# A nanobody on the strands of isopentenyl-diphosphate isomerase

The surface covered by this nanobody was built mostly from beta strands, with loops and a little helix at its edges. Acidic side chains lay beside exposed backbone, tryptophans and a few positive charges. It belonged to isopentenyl-diphosphate Delta-isomerase from a Magnetococcales bacterium. Every structure and outcome here was computed, with a prediction model's rating of the interface standing in for an experiment.

Target sequence: MEYTHVLLVDQNDQPIGEEEKLAAHQKGLLHRAFSIVVYRQGHQGVEVLLQKRASEKYHCAGQWSNTCCSHPQANQPMESCLTSRLKFEMGITGQQFHFAEKFIYKQPCKGGLTEHEVDHVYLAPFQPSAINPNPNEVEDYTWQPLTKLLDDIPQNPQNYTPWLLDVMKITFNHLQKNNQLKTA

Starting nanobody: QVQLVETGGGLVQTGGSLRLSCKASGRPFSEYHFGWFRQAPGKERDFVAKIGVIESGTTYADSVKGRFTISRDNASNMVYLLMNNLKPEDTAVYYCAALRYIIGYGLRPEEYDYWGQGTQVTVSS

Computed backbone of the complex, before any changes:
């Protein structure tokens, strides 16, 4: 289910109100968001699960993105939002989320919209689950070695959402700090 | 490694239909993206159709839209190309191709890691 309003925040990530989702993006208003990165250990190192945004979405359609991203609701715990949205978009369940970092970004998007978000990045080591994407939200997915992705985004930015590089760098740094980049 | 074997080619009259099959063996079929490409004599391999890991996630060359349908069956490890309303310009060797770690759009032959041997389709006037 698509949320209709976003939580507006100040520079310190403190709630200051709500706004209709499209209007907030048209006006470039700072609002809270989250990004989920599902990852696994592969033979060639850590792989992250990317989704390709459906061509019918109103912004960033057809671009590769982290596993799932959306907006929290003012009256719901973040973990409930993460669990609910990952199931809705990708049909993935049974994951545990670990907060990595938050960051602010502001970027124009296709269609005259602006992303202006305090993005809360959560990582989830993949626990076996079916992957059953909602075709209204997601047109494709792929596992991708993280290091190859970090190399490709700067060279082909048009293929990716504006926030993906920052989210992948946060993912890399978090996994590096916890010694999780090594193969088994 | 993935091995790909195409079948179903042959000779058909203009306006006819054929169904190409590609049997994929090896690594988990469900993680691969598949494409069909074709090569007419003296020409480069041209994109025909691709299918992502989601069955509805299909893309077609403009010259085949509305006539060709790509599909996949994860239970049998098969990829299909149903070709309807065939024209003489569809005459080519058709190749099945596979790619696991997609970065681009999957429209160029150099993006694909594994290829079948090809099957000939000839459309007579």
């Amino acid at each position: 289910m698509e949320y209709t309003h976003v939580l507006l925040v100040d520079q310190n990530d403190q709630p200051i109100g709500e706004e209709e989702k499209l209007a907030a993006h048209q006006k470039g208003l700072l609002h809270r968001a989250f990004s989920i990165v599902v990852y696994r250990q592969g033979h060639q190192g850590v792989e992250v699960l990317l989704q390709k945004r459906a061509s019918e979405k109103y912004h960033c359609a057809g671009q590769w993105s982290n596993t799932c991203c959306s907006h929290p609701q003012a009256n719901q715990p973040m973990e409930s939002c993460l669990t609910s949205r990952l199931k809705f978009e990708m049909g993935i369940t049974g994951q545990q989320f670990h907060f990595a970092e938050k960051f602010i970004y502001k970027q124009p998007c296709k269609g005259g919209l602006t992303e202006h978000e305090v993005d809360h990045v959560y990582l989830a080591p993949f626990q076996p689950s079916a992957i059953n994407p909602n075709p209204n939200e997601v047109e494709d997915y792929t596992w991708q070695p993280l290091t190859k992705l970090l190399d490709d985004i700067p060279q082909n930015p048009q293929n990716y959402t504006p926030w993906l590089l920052d989210v992948m760098k946060i993912t890399f740094n978090h996994l590096q700090k916890n010694n999780q980049l090594k193969t088994a | 490694q993935v091995q790909l074997v195409e079948t179903g080619g042959g000779l058909v009259q203009t306006g006819g239909s054929l169904r190409l099959s590609c049997k994929a063996s090896g690594r988990p079929f469900s993680e691969y993206h598949f494409g069909w490409f074709r090569q007419a004599p003296g020409k480069e391999r041209d994109f025909v159709a691709k299918i992502g890991v989601i069955e509805s996630g299909t893309t077609y060359a403009d010259s085949v839209k509305g006539r060709f349908t790509i599909s996949r069956d994860n239970a049998s490890n098969m990829v299909y190309l149903l070709m309807n309303n065939l024209k003489p310009e569809d005459t080519a060797v058709y190749y099945c191709a596979a790619l696991r770690y997609i970065i681009g759009y999957g429209l160029r032959p150099e993006e694909y890691d594994y290829w079948g041997q090809g099957t000939q389709v000839t459309v007579s006037s």

Residues are numbered sequentially along each chain, without an antibody numbering scheme. At each step a script mutated the parent, meaning the best design so far, and the variant was compared with it.

## CDR3 and its neighbours along the strand

The first step, Ile102Pro in CDR3, ranked about level with the parent. Ile102 had rested against the target's Trp64 and Thr142 and made a backbone hydrogen bond to Gln144. Proline kept all of this, although the binder's Tyr101 stopped packing against target Glu47. A compact nonpolar ring apparently served as well as a branched chain, and the parent stayed.

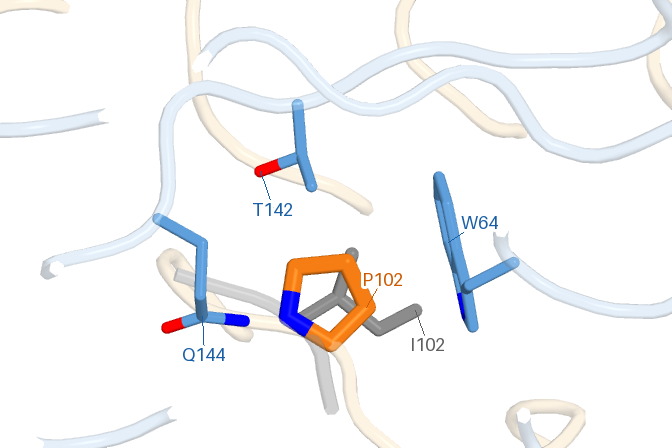
Ile102Pro beside Trp64, Thr142 and Gln144, with the old side chain in gray, the new one in orange and target residues in blue. In every panel, a dashed line is a polar contact in that particular model; the description keeps to bonds found in a majority of the models.

His33Arg/Val53Thr, in CDR1 and CDR2, came out far behind in the prediction. His33 had hydrogen-bonded to the target's Asp140 and the backbone of Tyr141, while Val53 leaned on Tyr141 and bonded to Asp140 through its backbone. The variant could not be placed reliably. Arginine may have been too long, or threonine too polar, but the pair could not be separated.

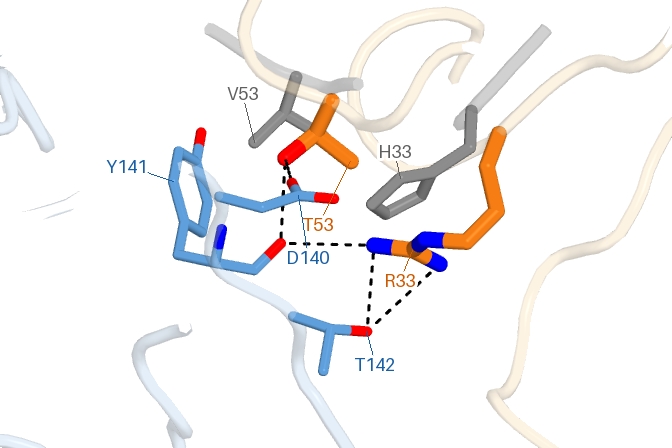
His33Arg/Val53Thr near target Asp140, Tyr141 and Thr142.

Tyr101Arg, in CDR3, left computed binding essentially unchanged. Tyrosine had hydrogen-bonded to the target's Glu47 and lain against Glu47, Trp143, Gln144 and Pro145. Arginine made a salt bridge to Glu47, formed hydrogen bonds with Trp143 and Gln144, and still touched Pro145. It also brought positive charge near target Arg40, which may have offset the gains. Tyrosine was retained.

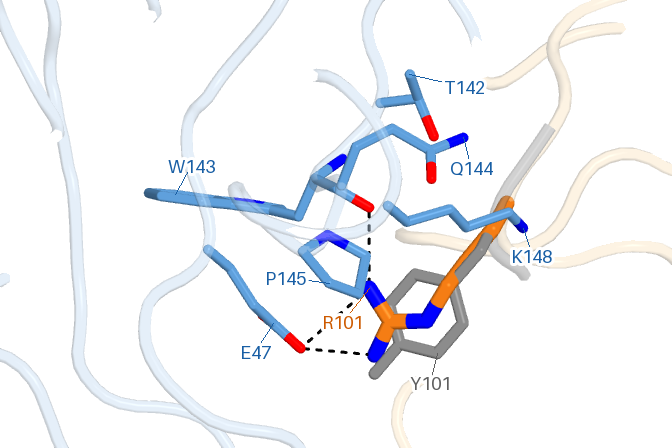
Tyr101Arg among target Glu47, Trp143, Gln144 and Pro145.

With Arg100Asp, one position earlier, computed binding went down sharply. Arg100 had made a backbone hydrogen bond to the target's Thr142 while sitting close to the like-charged Arg40. An acid might have seemed a better neighbour for Arg40, yet no dependable binding arrangement emerged. The contacts did not explain this, though the patch's own acidic residues may have disfavoured another negative charge.

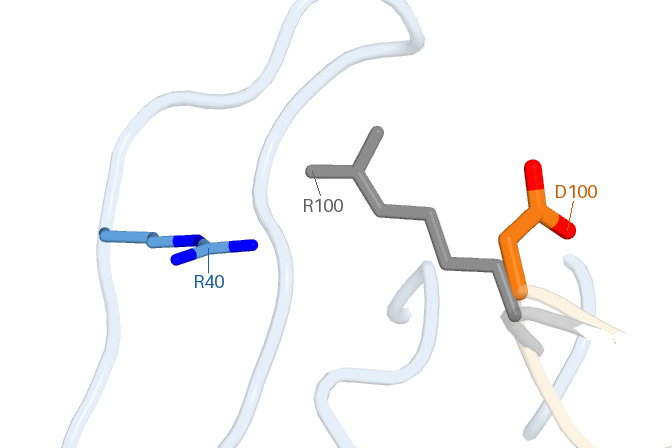
Arg100Asp and the target's Arg40.

Tyr101Asp also ranked far lower. The model no longer settled on a complex, so nothing could be seen replacing tyrosine's bond to Glu47 or its packing along target Trp143 to Pro145. Aspartate was probably too short to cover that stretch, and its charge would be expected to repel Glu47.

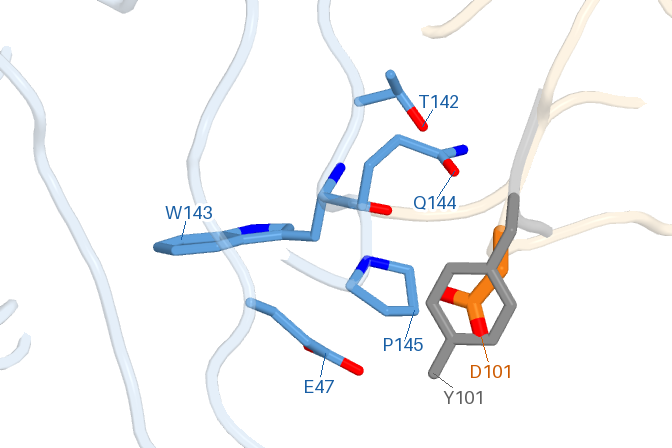
Tyr101Asp with target Glu47 and the stretch from Thr142 to Pro145.

## CDR2 beside Pro133

Ile54Tyr, in CDR2, was expected to hurt considerably. Isoleucine had nestled against the target's Pro133, Val138, Glu139 and Asp140, whereas the tyrosine variant had no trustworthy placement. The larger ring may not have fitted there.

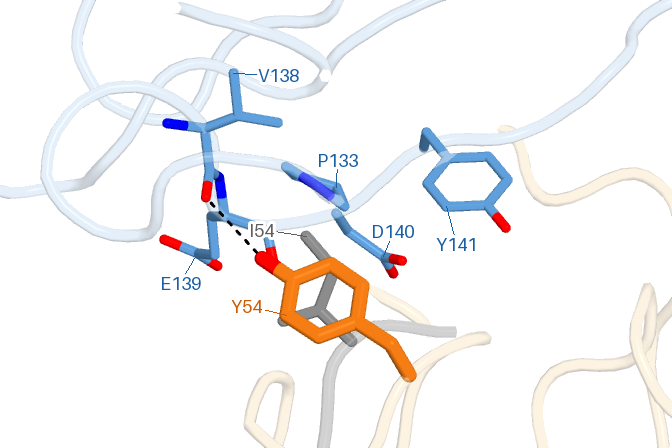
Ile54Tyr beside target Pro133 and Val138 through Tyr141.

Ile54Phe was likewise far inferior by the score, again with an uncertain complex in place of isoleucine's packing. Phenylalanine lacks tyrosine's hydroxyl, so the bulk of the ring was the likelier problem in both. The starting design remained the parent.

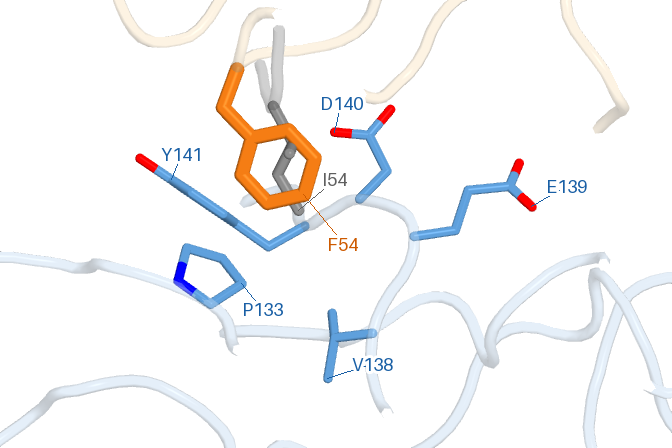
Ile54Phe beside target Pro133 and Val138 through Tyr141.

## Around Trp64 and Thr142

His33Ala/Gly104Ser, in CDR1 and CDR3, fell far behind the parent in the prediction, and its position on the target was unresolved. Alanine could not supply histidine's side-chain hydrogen bonds to target Asp140 and Tyr141. Gly104 had only grazed Trp64 and Asn159, but glycine permits backbone shapes that serine resists. Either mutation could have been responsible.

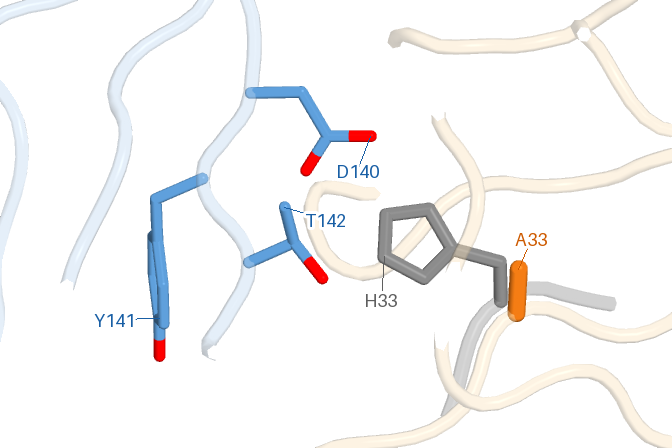
His33Ala near target Asp140, Tyr141 and Thr142.

Ile102Ser ranked lower. Serine only brushed the target's Trp64 and Thr142, where isoleucine had packed, and the backbone bond to Gln144 disappeared. The binder's Ile103 picked up contact with Trp64 without making good the loss. Since proline had been tolerated, position 102 seemed to need some nonpolar bulk.

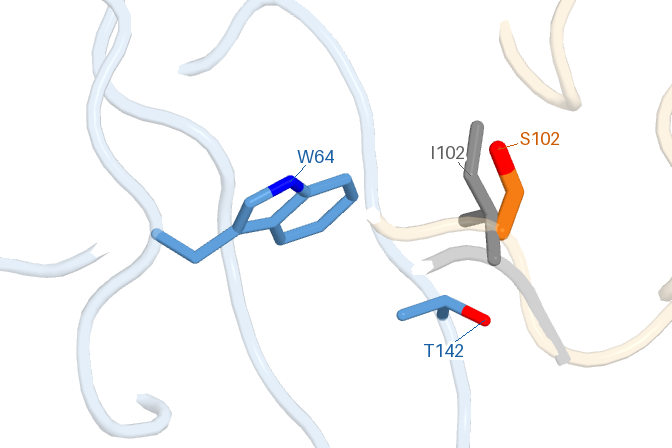
Ile102Ser facing target Trp64 and Thr142.

For Tyr101Lys/Tyr105Ser, both in CDR3, computed binding dropped steeply and no convincing complex formed. Tyr105 had only skimmed the target's Lys52, Gln158 and Asn159, while Tyr101 had made substantial contacts. Lysine has arginine's charge without its flat, hydrogen-bonding head, which might have mattered near Glu47, but it was never tested alone.

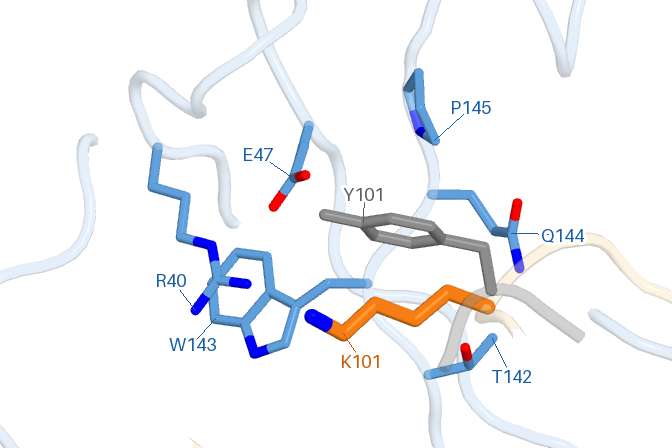
Tyr101Lys with target Arg40, Glu47 and Thr142 through Pro145.

## CDR2 at Glu139 and Asp140

Gly57Ser, in CDR2, came out ahead in the prediction and became the parent. Glycine had scarcely reached the target's Glu139. Serine packed against Glu139 and Asp140 and hydrogen-bonded to Asp140. Nearby, the binder's Ile54 gained a backbone bond to Asp140 while giving up packing on Val138 and Glu139. A small hydroxyl donor plausibly suited this acidic pair.

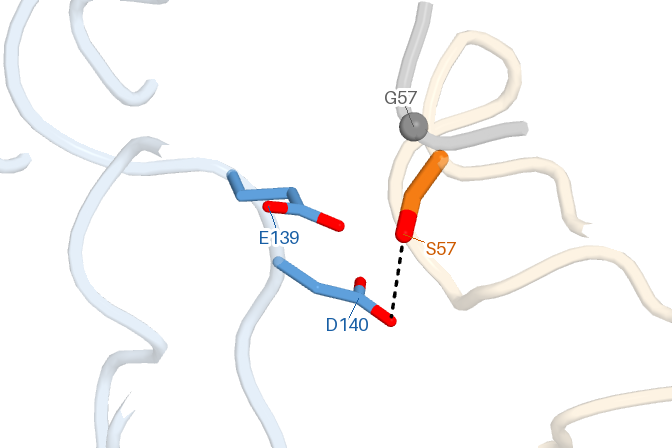
Gly57Ser next to target Glu139 and Asp140.

Ile54Asn, made on that new parent, was superior by the score and was carried forward too. Isoleucine had been touching the target's Pro133, Asp140 and Tyr141. Asparagine kept the first two contacts and the backbone bond to Asp140, and added a hydrogen bond to the backbone of Glu139. The binder's Ser57 now bonded to Glu139, and its His33 to Thr142. Together with the aromatic results, this suggested a site that favoured a modestly sized side chain able to bond to exposed backbone.

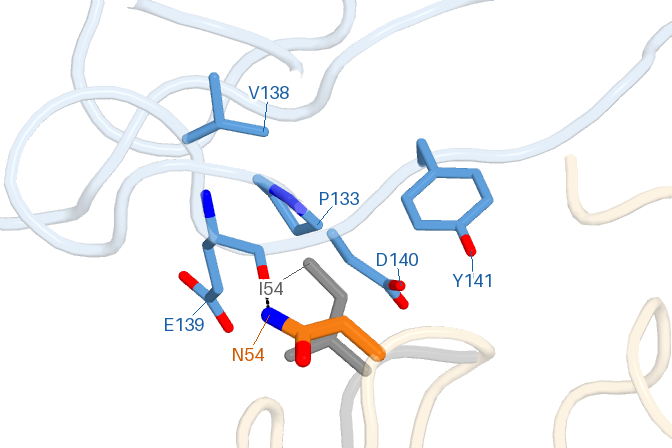
Ile54Asn beside target Pro133 and Val138 through Tyr141.

## Glu47 and the rim of the interface

Tyr101Leu ranked far lower than the parent carrying Ser57 and Asn54. Leucine touched the target's Pro145 and Lys148 but lost tyrosine's contacts with Glu47, Trp143 and Gln144. The binder's Arg100 formed a salt bridge with Glu47 instead, and both Arg100 and His33 lost their bonds to Thr142. A purely nonpolar side chain seemed unable to hold this region in place.

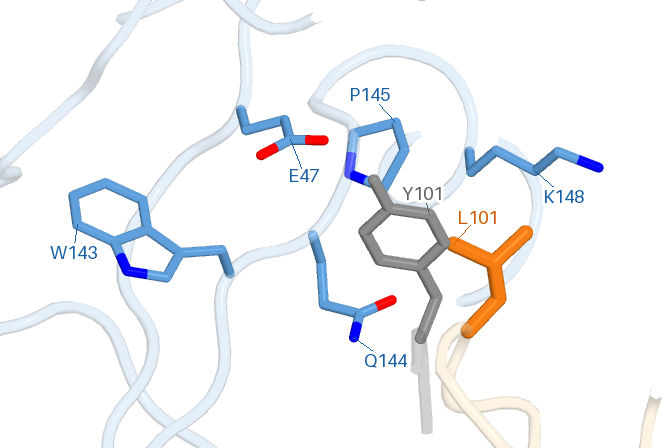
Tyr101Leu among target Glu47, Trp143, Gln144, Pro145 and Lys148.

Ser56Ala/Tyr105Ala, in CDR2 and CDR3, was expected to help, and the pair joined the parent. Position 56 had no consistent target contact before or after. Tyr105 had lightly touched the target's Lys52, Gly62, Gln158 and Asn159, and alanine grazed only Asn159. Elsewhere, the binder's Arg100 lost its backbone bond to Thr142, its Tyr101 came off Trp143, and its Lys50 approached the like-charged Lys52. These contacts did not account for the gain, and neither mutation could be credited alone.

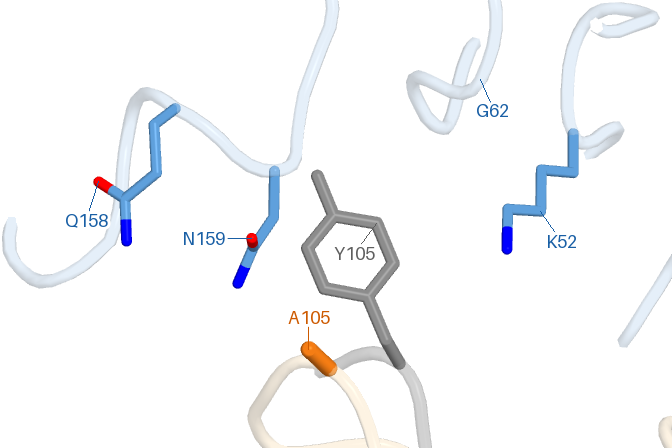
Tyr105Ala near target Lys52, Gly62, Gln158 and Asn159.

Tyr101Asn sent computed binding far down from that parent. Asparagine bonded to the backbone of target Trp143 and touched Pro145, but lost tyrosine's hydrogen bond to Glu47 and its packing on Glu47 and Gln144. New bonds from the binder's His33 to Asp140 and Arg100 to Thr142 did not compensate. Polarity apparently was not enough without reach, and tyrosine stayed.

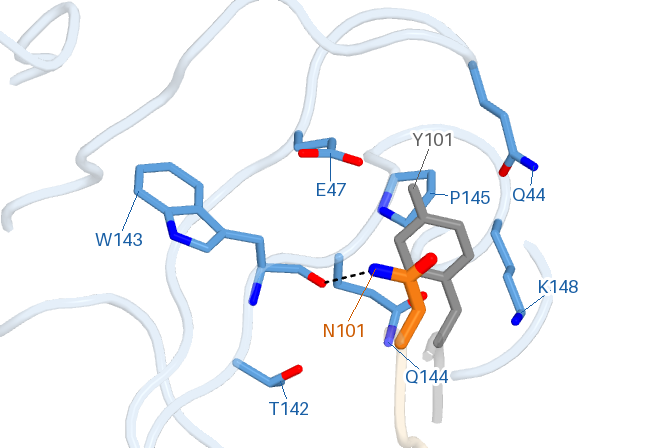
Tyr101Asn with target Glu47 and Thr142 through Pro145.

## What this surface wants

The best design carried Ile54Asn/Ser56Ala/Gly57Ser/Tyr105Ala. It ranked far above the start, and its interface was predicted with confidence.

Final nanobody: QVQLVETGGGLVQTGGSLRLSCKASGRPFSEYHFGWFRQAPGKERDFVAKIGVNEASTTYADSVKGRFTISRDNASNMVYLLMNNLKPEDTAVYYCAALRYIIGAGLRPEEYDYWGQGTQVTVSS

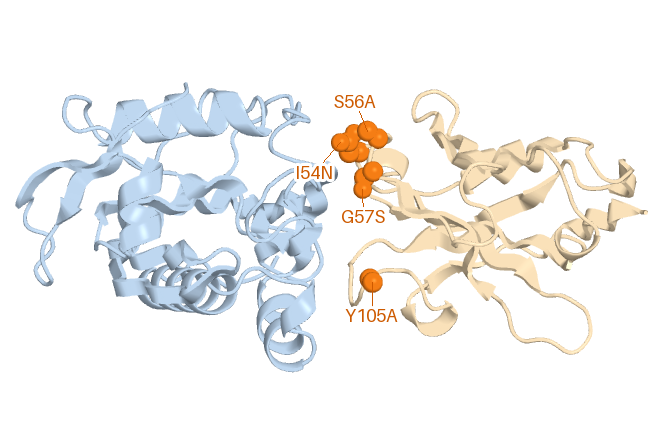
The whole final complex, with the target in pale blue, the binder in pale orange and the side chains that differ from the start as orange spheres.

The predictions favoured a binder that followed the target from Glu139 to Pro145. At the acidic end, they preferred small, neutral hydrogen-bonding residues, Asn54 and Ser57, with Val53 resting on the target's Tyr141. At the other end, binder position 101 did best with a long side chain that had a flat group and could bond to Glu47: tyrosine, or arginine in the starting design. Position 102 favoured nonpolar bulk against the target's Trp64, from isoleucine or proline.

The binder's Glu31 kept its salt bridge to target Arg40, though it was never varied. His33 ended up against Trp64 and Thr142 and looked worth keeping, but it was only mutated in pairs. The ring at position 105 appeared dispensable, at least alongside Ala56.

The predictions argued against aromatic rings at binder position 54, aspartate at 100, serine at 102, and aspartate, asparagine or leucine at 101.